# Fitting a nanobody to the loops and helices of RteC

How does a binder grip a surface that mixes exposed backbone, charges and hydrophobic side chains? Polar groups that give up water need new partners, while nonpolar ones need a close fit. This is the problem posed by a site on the bacterial protein RteC, where loops run alongside helices.

The target, possibly one domain of the protein: MKQYLFTGRGKNALKKLFIQKVQATITAEMELLNLKIQYPSQFQNRISSLPPSPLYLTDNTNLVEIMELISGLFLSQRVVTHAGTKSPLTEIGRAFEHLFNIKLGDVHKKHESVIKRKPSKATEFLDTLRKAIAEESKKKGYL

The starting nanobody: DVQLQASGGGSVQAGGSLRLSCVASQNDFDYDTFGWYRQVPGSQRERVALINDRGTNYAGSVEGRFTISRDNAKNSIYLQMNNLKPEDSAVYYCRARGDYNYWGQGTQVTVSS

The predicted pose of the binder on its target:
């Protein structure tokens, strides 16, 4: 059949194949458009191709608590990119914004704000998390 | 620190309407989420409506009757309350979430039968 495509009749067969590919592309774009019409909130986010995370923070959560987590992960140097290099602070921040459906603003400025707090305040949420794990361990008898 | 000033409360008969306003004193509107909450004496404060740049959310008891909106140019958040019922009577509080949660002082809404 490939030999048939490279004769005079082959030019007509190649045009038909091209038209079929264009038709398939148009059909796919129409189906995507129909999905956007049916589900507009899911397709309004131009910045992310991922669906929204199902996880949210409680109403009473202060976002500085999330910044403590982000700052700790950044300073630990345990977070890397796919290439294995140390992650920039902004990439960790963006991942948390996606995970909890929040807006952090300028993460560099907020990281600095966390570091500049009095020692008892700089890790207040991290200390709360540590105590919660320790208490569950004690409750279950593991001490 | 931002200060939030809530206003627009009052007394109305059932079926009436009120519009609550909340103005931020710092002209700083760079917060994650804004909302309205209400509290009846002896009960916990309950969420009424939230707004952020992704959309709005309403408690089931007020959906279809209340509308939250914001005006960034005026640093203001509004709650339009239509078809008010006696069970809507409460102190209403506005809230902004950023690094911390900031609360306005309450404004009383009283709906008589």
């Amino acid at each position: 059949m490939k030999q048939y495509l490279f004769t005079g009749r082959g030019k007509n067969a190649l045009k038909k194949l091209f038209i079929q590919k264009v038709q398939a592309t148009i059909t796919a774009e129409m189906e995507l458009l129909n999905l956007k019409i049916q589900y507009p909130s899911q397709f309004q986010n131009r910045i992310s191709s991922l669906p929204p995370s199902p996880l949210y923070l409680t109403d009473n959560t202060n976002l500085v608590e999330i910044m403590e987590l982000i700052s700790g992960l950044f300073l630990s140097q345990r977070v890397v990119t796919h290439a294995g290099t140390k992650s920039p602070l902004t990439e960790i921040g963006r991942a948390f914004e996606h995970l909890f459906n929040i807006k952090l603003g300028d993460v560099h400025k907020k990281h600095e704000s966390v570091i500049k707090r009095k020692p008892s305040k700089a890790t207040e949420f991290l200390d709360t998390l540590r105590k919660a794990i320790a208490e569950e361990s004690k409750k279950k008898g593991y001490l | 620190d931002v200060q939030l000033q809530a206003s627009g409360g009052g007394s109305v008969q059932a079926g009436g309407s009120l519009r609550l306003s909340c103005v931020a004193s710092q002209n700083d509107f760079d917060y994650d989420t804004f909302g309205w909450y209400r509290q009846v004496p002896g009960s916990q404060r309950e969420r009424v409506a939230l707004i952020n740049d992704r959309g709005t959310n309403y408690a089931g008891s007020v959906e279809g009757r209340f509308t939250i909106s914001r005006d960034n140019a005026k640093n203001s958040i509004y709650l339009q309350m239509n078809n008010l019922k006696p069970e809507d009577s409460a102190v209403y509080y506005c809230r902004a979430r950023g690094d911390y949660n900031y609360w306005g002082q309450g404004t009383q809404v009283t709906v008589s039968s």

Every structure and binding outcome here is predicted by computation, and none is measured. Numbering runs sequentially along each chain and follows no antibody scheme.

Of the nanobody's three binding loops, CDR3 lies along target residues 59 to 64, while CDR1 and CDR2 approach target residues 101 to 103. Each round makes substitutions in the template, the best nanobody so far.

## Round 1

What happens with phenylalanine in place of Arg54, lysine in place of Arg95, glutamine in place of Arg97 and alanine in place of Asp99?

Result: The variant scores far below the template, with no reliable pose. In the template, Arg54 and Arg95 hydrogen-bond to target backbone, Arg97 rests on target Leu63, and Asp99 forms a salt bridge with target Lys110. The loss cannot be assigned to any one substitution.

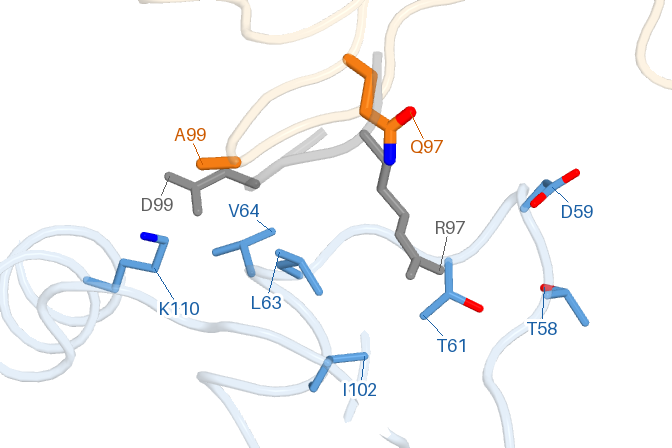
Alanine at 99 and glutamine at 97 near target Leu63 and Lys110, with old side chains gray, new ones orange and target residues blue. Dashes in these pictures mark polar contacts in a single prediction; the text follows the consensus of the predictions, so the two can differ.

## Round 2

How does glutamate fare in place of Tyr100, in CDR3?

Result: Computed binding goes down sharply, and the model cannot place the nanobody confidently. The tyrosine ring lies against target Asn62 and Val64. A carboxylate is probably a poor cover for valine's hydrophobic surface.

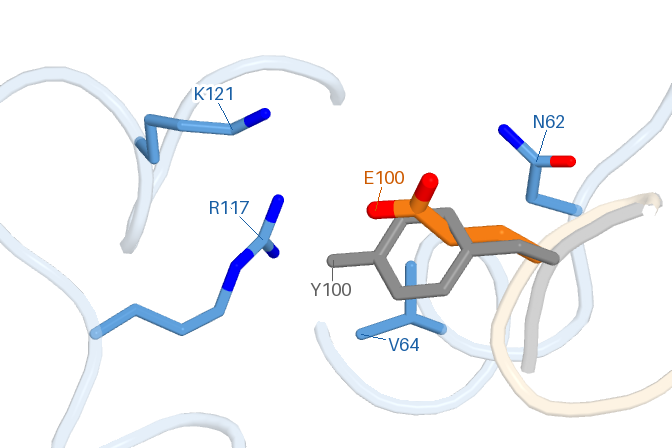
Glutamate at 100 with target Asn62, Val64 and Arg117.

## Round 3

What about glutamate in place of Asp99, keeping the charge but adding a carbon?

Result: The two score about level, so the template stays. Backbone hydrogen bonds to target Leu63 and Val64 persist, as does packing on target Lys110. The salt bridge gives way to a hydrogen bond with target Ser113, suggesting that the ion pair is replaceable.

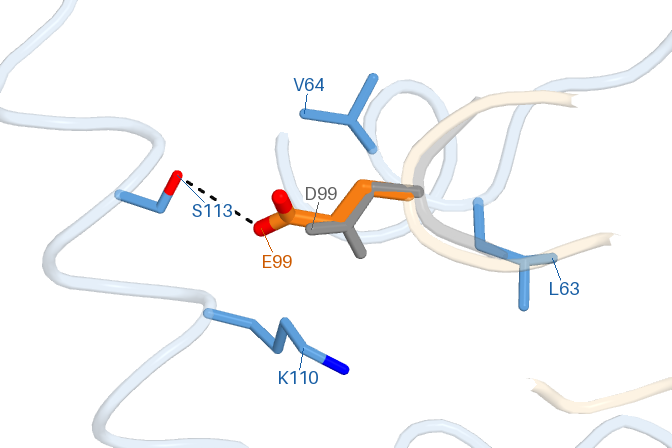
Glutamate at 99 with target Leu63, Val64, Lys110 and Ser113.

## Round 4

What comes of isoleucine in place of Arg54, in CDR2?

Result: Predicted binding hardly moves, and arginine is retained. It hydrogen-bonds to the backbone of target Asn101 and Ile102, whereas isoleucine makes no lasting contact. Those bonds apparently add little, perhaps because water serves about as well.

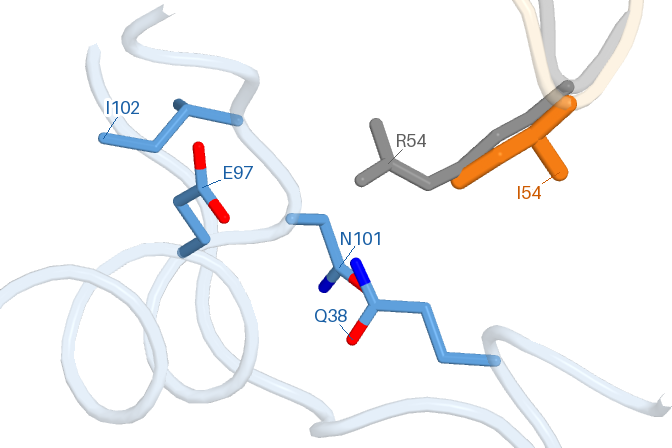
Isoleucine at 54 with target Asn101 and Ile102.

## Round 5

How does a positive charge do, with lysine in place of Tyr100?

Result: This is expected to reduce affinity greatly, and no dependable pose emerges. Since both charges fare badly, the likely cause is the loss of a broad ring over target Asn62 and Val64.

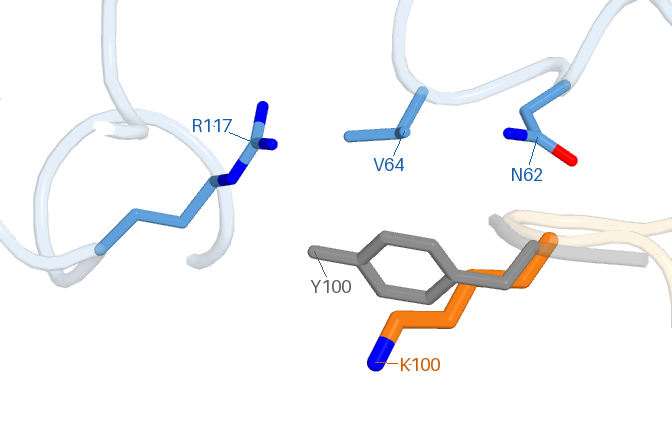
Lysine at 100 with target Asn62, Val64 and Arg117.

## Round 6

What follows from asparagine in place of Thr33, in CDR1?

Result: The variant scores above the template and replaces it. Neither side chain holds a steady contact with the target. However, framework Arg47 gains a salt bridge to target Asp59, and binder Asn101 gains a hydrogen bond to that residue's backbone. The effect seems indirect, perhaps a change in how the loops settle.

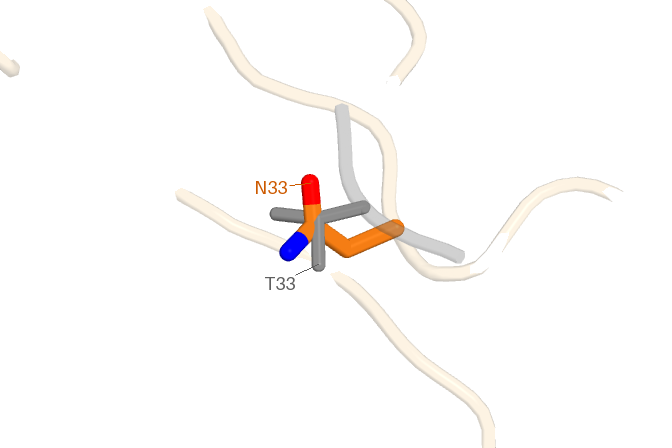
Asparagine at 33, with no target residue near enough to draw.

## Round 7

What if CDR3 has lysine in place of Arg95, aspartate in place of Arg97, arginine in place of Gly98 and valine in place of Asn101?

Result: By the score this is far inferior, and its pose is uncertain. The four original residues all hydrogen-bond to the target between Thr58 and Leu63. Valine cannot supply asparagine's side-chain bonds, and aspartate reverses a charge near target Asp59, but their separate effects are unknown.

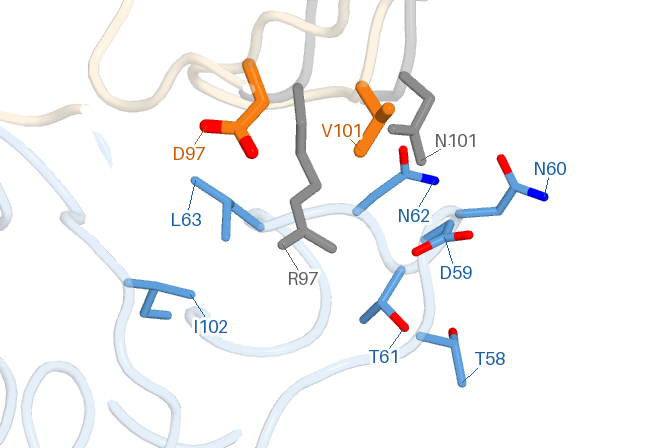
Valine at 101 and aspartate at 97 beside target Thr58 through Leu63.

## Round 8

How about tyrosine in place of Asp32, threonine in place of Asp53, tyrosine in place of Arg54 and glutamate in place of Asp99?

Result: The set is predicted to diminish binding severely, leaving no trustworthy pose. Earlier single substitutions at 54 and 99 are neutral, so suspicion falls on the other two without proof. In the template, Asp32 hydrogen-bonds to the backbone of target Lys103, and Asp53 pairs with its charge.

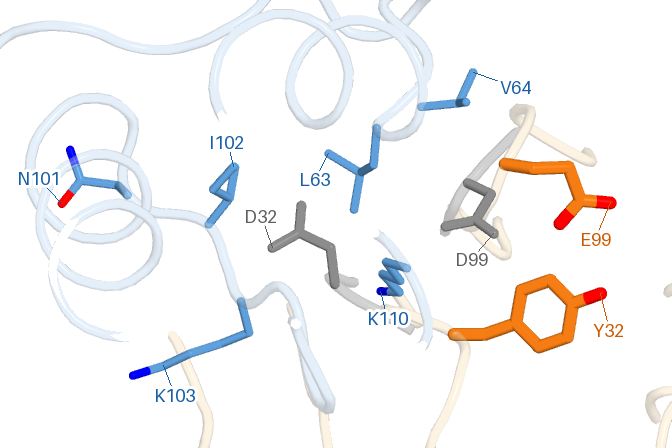
Glutamate at 99 and tyrosine at 32 with target Leu63, Lys103 and Lys110.

## Round 9

What is the effect of isoleucine in place of Phe29, in CDR1?

Result: Computed binding is essentially unchanged, and the template stands. Phenylalanine only grazes target Lys103 and isoleucine has no steady partner, so little seems to be at stake.

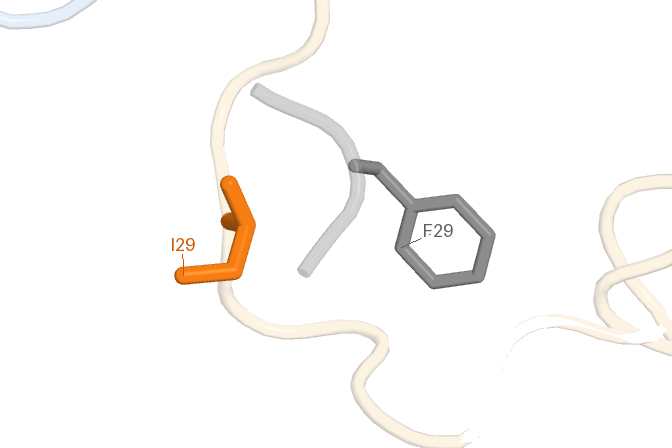
Isoleucine at 29, with the old binder overlaid on the new pose and no target residue in range.

## Round 10

And leucine in place of Tyr31, further along that loop?

Result: This one scores below the template. Both side chains merely brush target Lys103, so the contacts do not explain the drop.

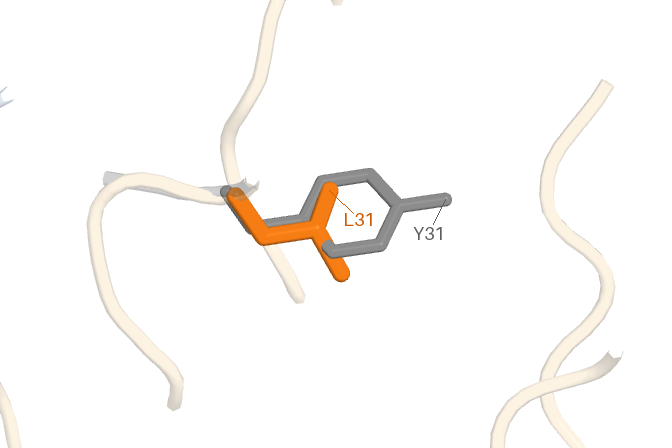
Leucine at 31, with no target residue close enough to show.

## Round 11

What happens with serine in place of both Asp30 and Arg54, and phenylalanine in place of both Asp99 and Tyr100?

Result: The variant is neither superior nor inferior by the score, and is not adopted. Ser30 loses a hydrogen bond to the backbone of target Asp106, and Ser54 loses touch with target Asn101. Phe99 keeps the backbone bonds and trades the salt bridge for broader packing on target Val64, Lys110, Ser113 and Val114. Phe100 still covers target Val64 and reaches target Arg117, suggesting that the ring matters more than tyrosine's hydroxyl.

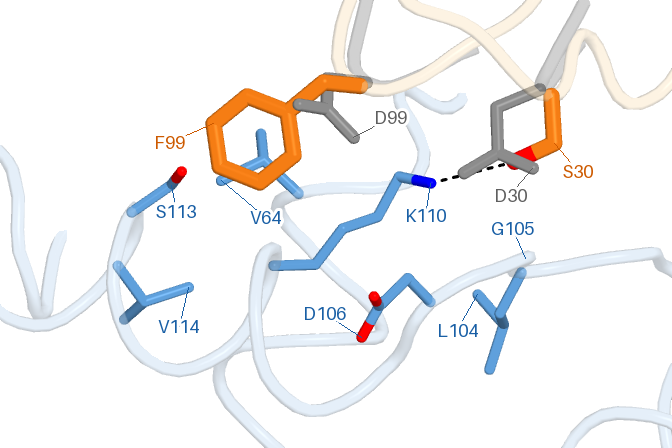
Phenylalanine at 99 and serine at 30 with target Val64, Asp106, Lys110 and Val114.

## Round 12

What does one methyl group do, with alanine in place of Gly98?

Result: Predicted affinity falls steeply, and no confident pose is found. Gly98 makes a backbone-to-backbone hydrogen bond with target Leu63. A side chain may crowd this close approach, or disfavor a conformation that glycine adopts easily.

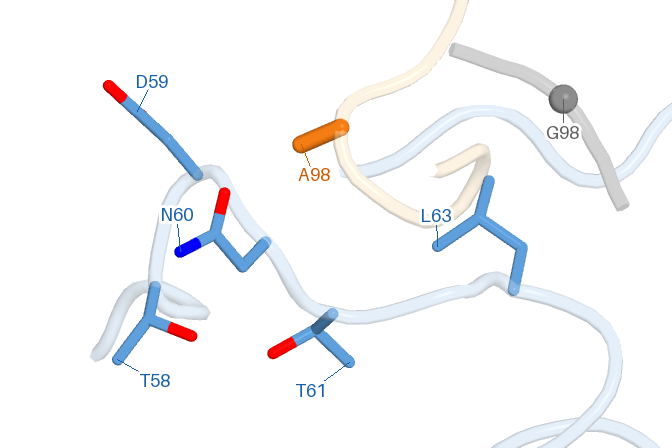
Alanine at 98, laid onto the template's pose, with target Thr58, Thr61 and Leu63.

## Round 13

How does arginine do in place of Asn57, in CDR2?

Result: It scores roughly even with the template, which remains. Asparagine has no steady contact and the longer arginine only skims target Tyr56, as fits a peripheral position.

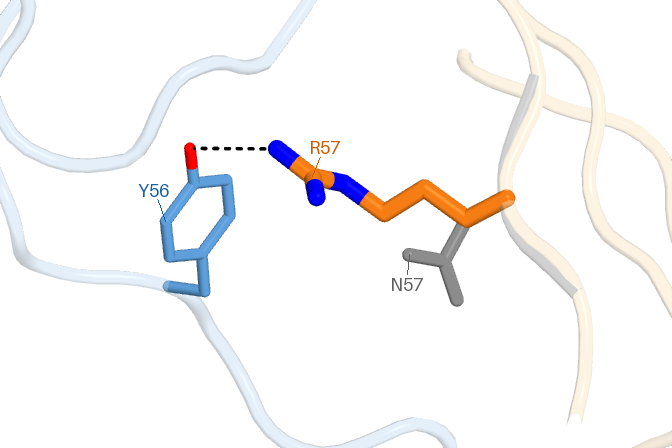
Arginine at 57 near target Tyr56, with the old binder overlaid on the new pose.

## Round 14

What about threonine in place of Arg95, at the base of CDR3?

Result: A large reduction in affinity is expected, with the pose left unresolved. Arginine hydrogen-bonds to the backbone of target Asp59. Threonine is probably too short to do so, and it removes a positive charge near that acidic residue.

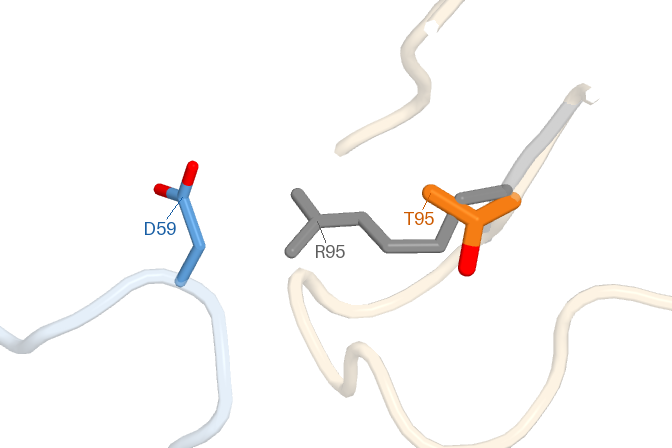
Threonine at 95, laid onto the template's pose, with target Asp59.

## Round 15

What follows from leucine in place of Phe29, serine in place of Asp32, valine in place of Asp99 and arginine in place of Tyr100?

Result: Computed binding drops a long way, and no pose is convincing. Another charged residue displaces the ring over target Val64, echoing rounds 2 and 5. Losing Asp32's packing on target Leu63 and Ile102 could also contribute.

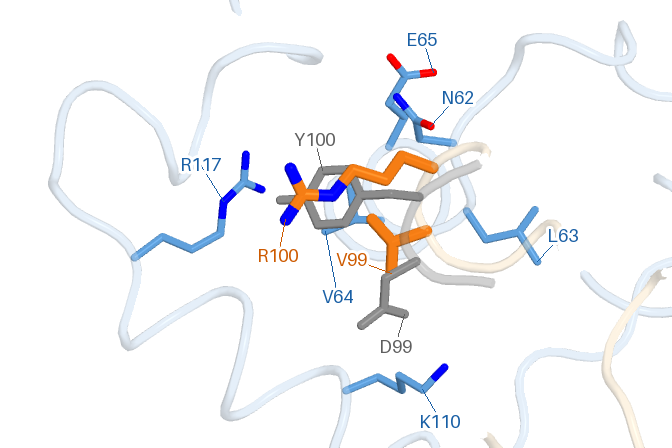
Valine at 99 and arginine at 100, laid onto the template's pose, with target Val64, Lys110 and Arg117.

## Round 16

What happens with isoleucine in place of Asp28, leucine in place of Tyr31, glycine in place of Asn52 and tyrosine in place of Gly55?

Result: The combination is predicted to boost binding and becomes the template. Ile28 and Gly52 have no steady contacts, while Leu31 and Tyr55 only graze target Lys103 and Asn101, respectively.

Elsewhere, Phe29's backbone gains a hydrogen bond to target Lys103, Asp53 packs against that lysine, and Arg47 packs against target Asp59. Arg54 loses its bond to target Asn101. The loops may be sitting differently, though no single substitution can be credited. Leu31 scores lower on its own in round 10, so its cost is either outweighed or dependent on context.

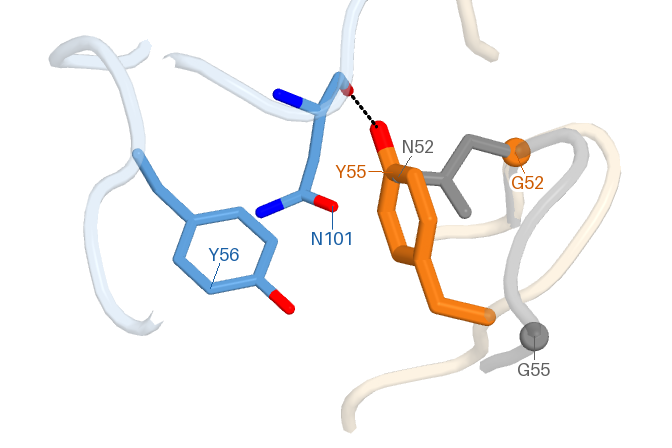
Tyrosine at 55 and glycine at 52 with target Tyr56 and Asn101, the old binder overlaid on the new pose.

## Round 17

How about aspartate in place of Ile28, leucine in place of Phe29, glycine in place of Tyr55 and arginine in place of Asn57?

Result: The variant is inferior by the score. Position 29 loses its backbone bond to target Lys103, and position 55 its light touch on target Asn101. Asp28 and Arg57 add only glancing contacts, and a new bond from Asp30 to the backbone of target Asp106 apparently does not compensate. Two substitutions undo part of round 16, but the cause is not isolated.

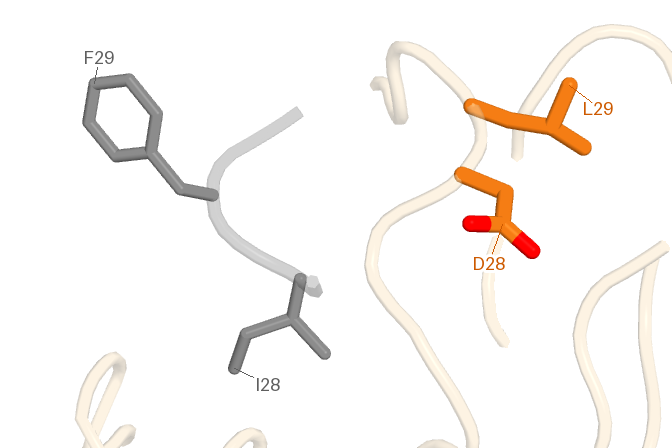
Leucine at 29 and aspartate at 28, with the old binder overlaid on the new pose and no target residue in range.

## Round 18

What comes of lysine in place of Phe29, phenylalanine in place of Leu31, glutamate in place of Tyr55 and asparagine in place of Tyr100?

Result: Computed binding goes down, and the template is kept. The backbones of Lys29 and Phe31 both hydrogen-bond to target Lys103, and Glu55 brushes target Tyr56. Asn100, however, scarcely reaches target Asn62 and Val64, while Arg47 and Arg97 each lose a contact. The missing ring is a plausible cause, though the other substitutions may share in it.

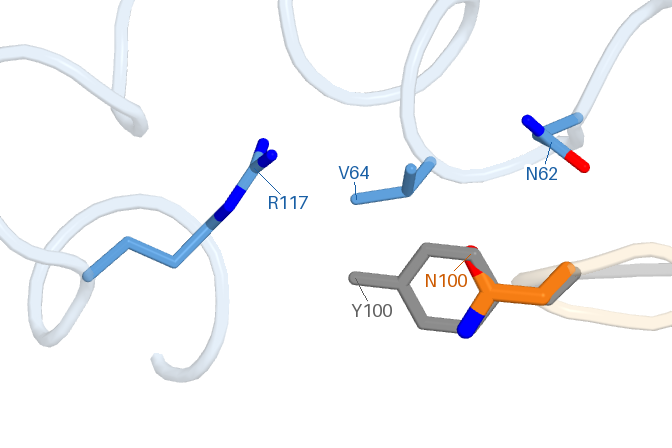
Asparagine at 100 with target Asn62, Val64 and Arg117.

## What this target wants

The best design is the template from round 16, carrying Ile28, Leu31, Asn33, Gly52 and Tyr55. It scores far above the start, and its predicted interface is moderately confident.

Its sequence: DVQLQASGGGSVQAGGSLRLSCVASQNIFDLDNFGWYRQVPGSQRERVALIGDRYTNYAGSVEGRFTISRDNAKNSIYLQMNNLKPEDSAVYYCRARGDYNYWGQGTQVTVSS

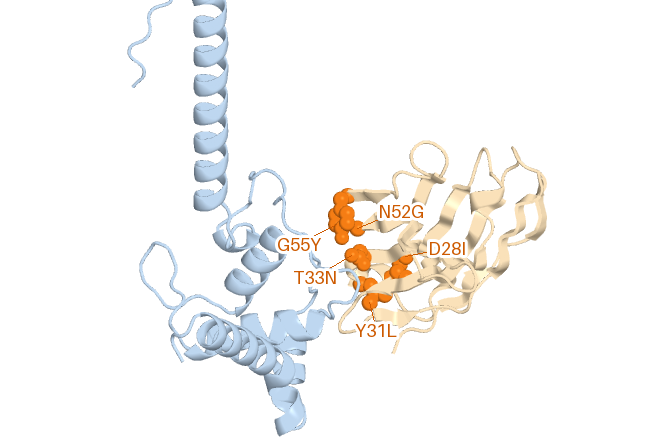
The final complex, target pale blue and binder pale orange, with side chains that differ from the start as orange spheres.

The predictions favor a CDR3 that hydrogen-bonds closely to target residues 58 to 64. Single substitutions support a long, basic arginine at 95, glycine at 98 and an aromatic ring at 100 over target Val64. Binder Arg97 and Asn101 add to this network, although neither is tested alone. Position 99 bonds through its backbone and accepts glutamate or, in combination, phenylalanine.

Around that core, the favored design meets target Asp59 with Tyr37 and Arg47, and target Lys103 with the acidic Asp32 and Asp53. Positions 54 and 57 appear tolerant. The predicted gains come from residues that touch the target little or not at all, so positions that may shape the loops deserve attention. The predictions argue most strongly against a charge at 100, a side chain at 98 or a short residue at 95.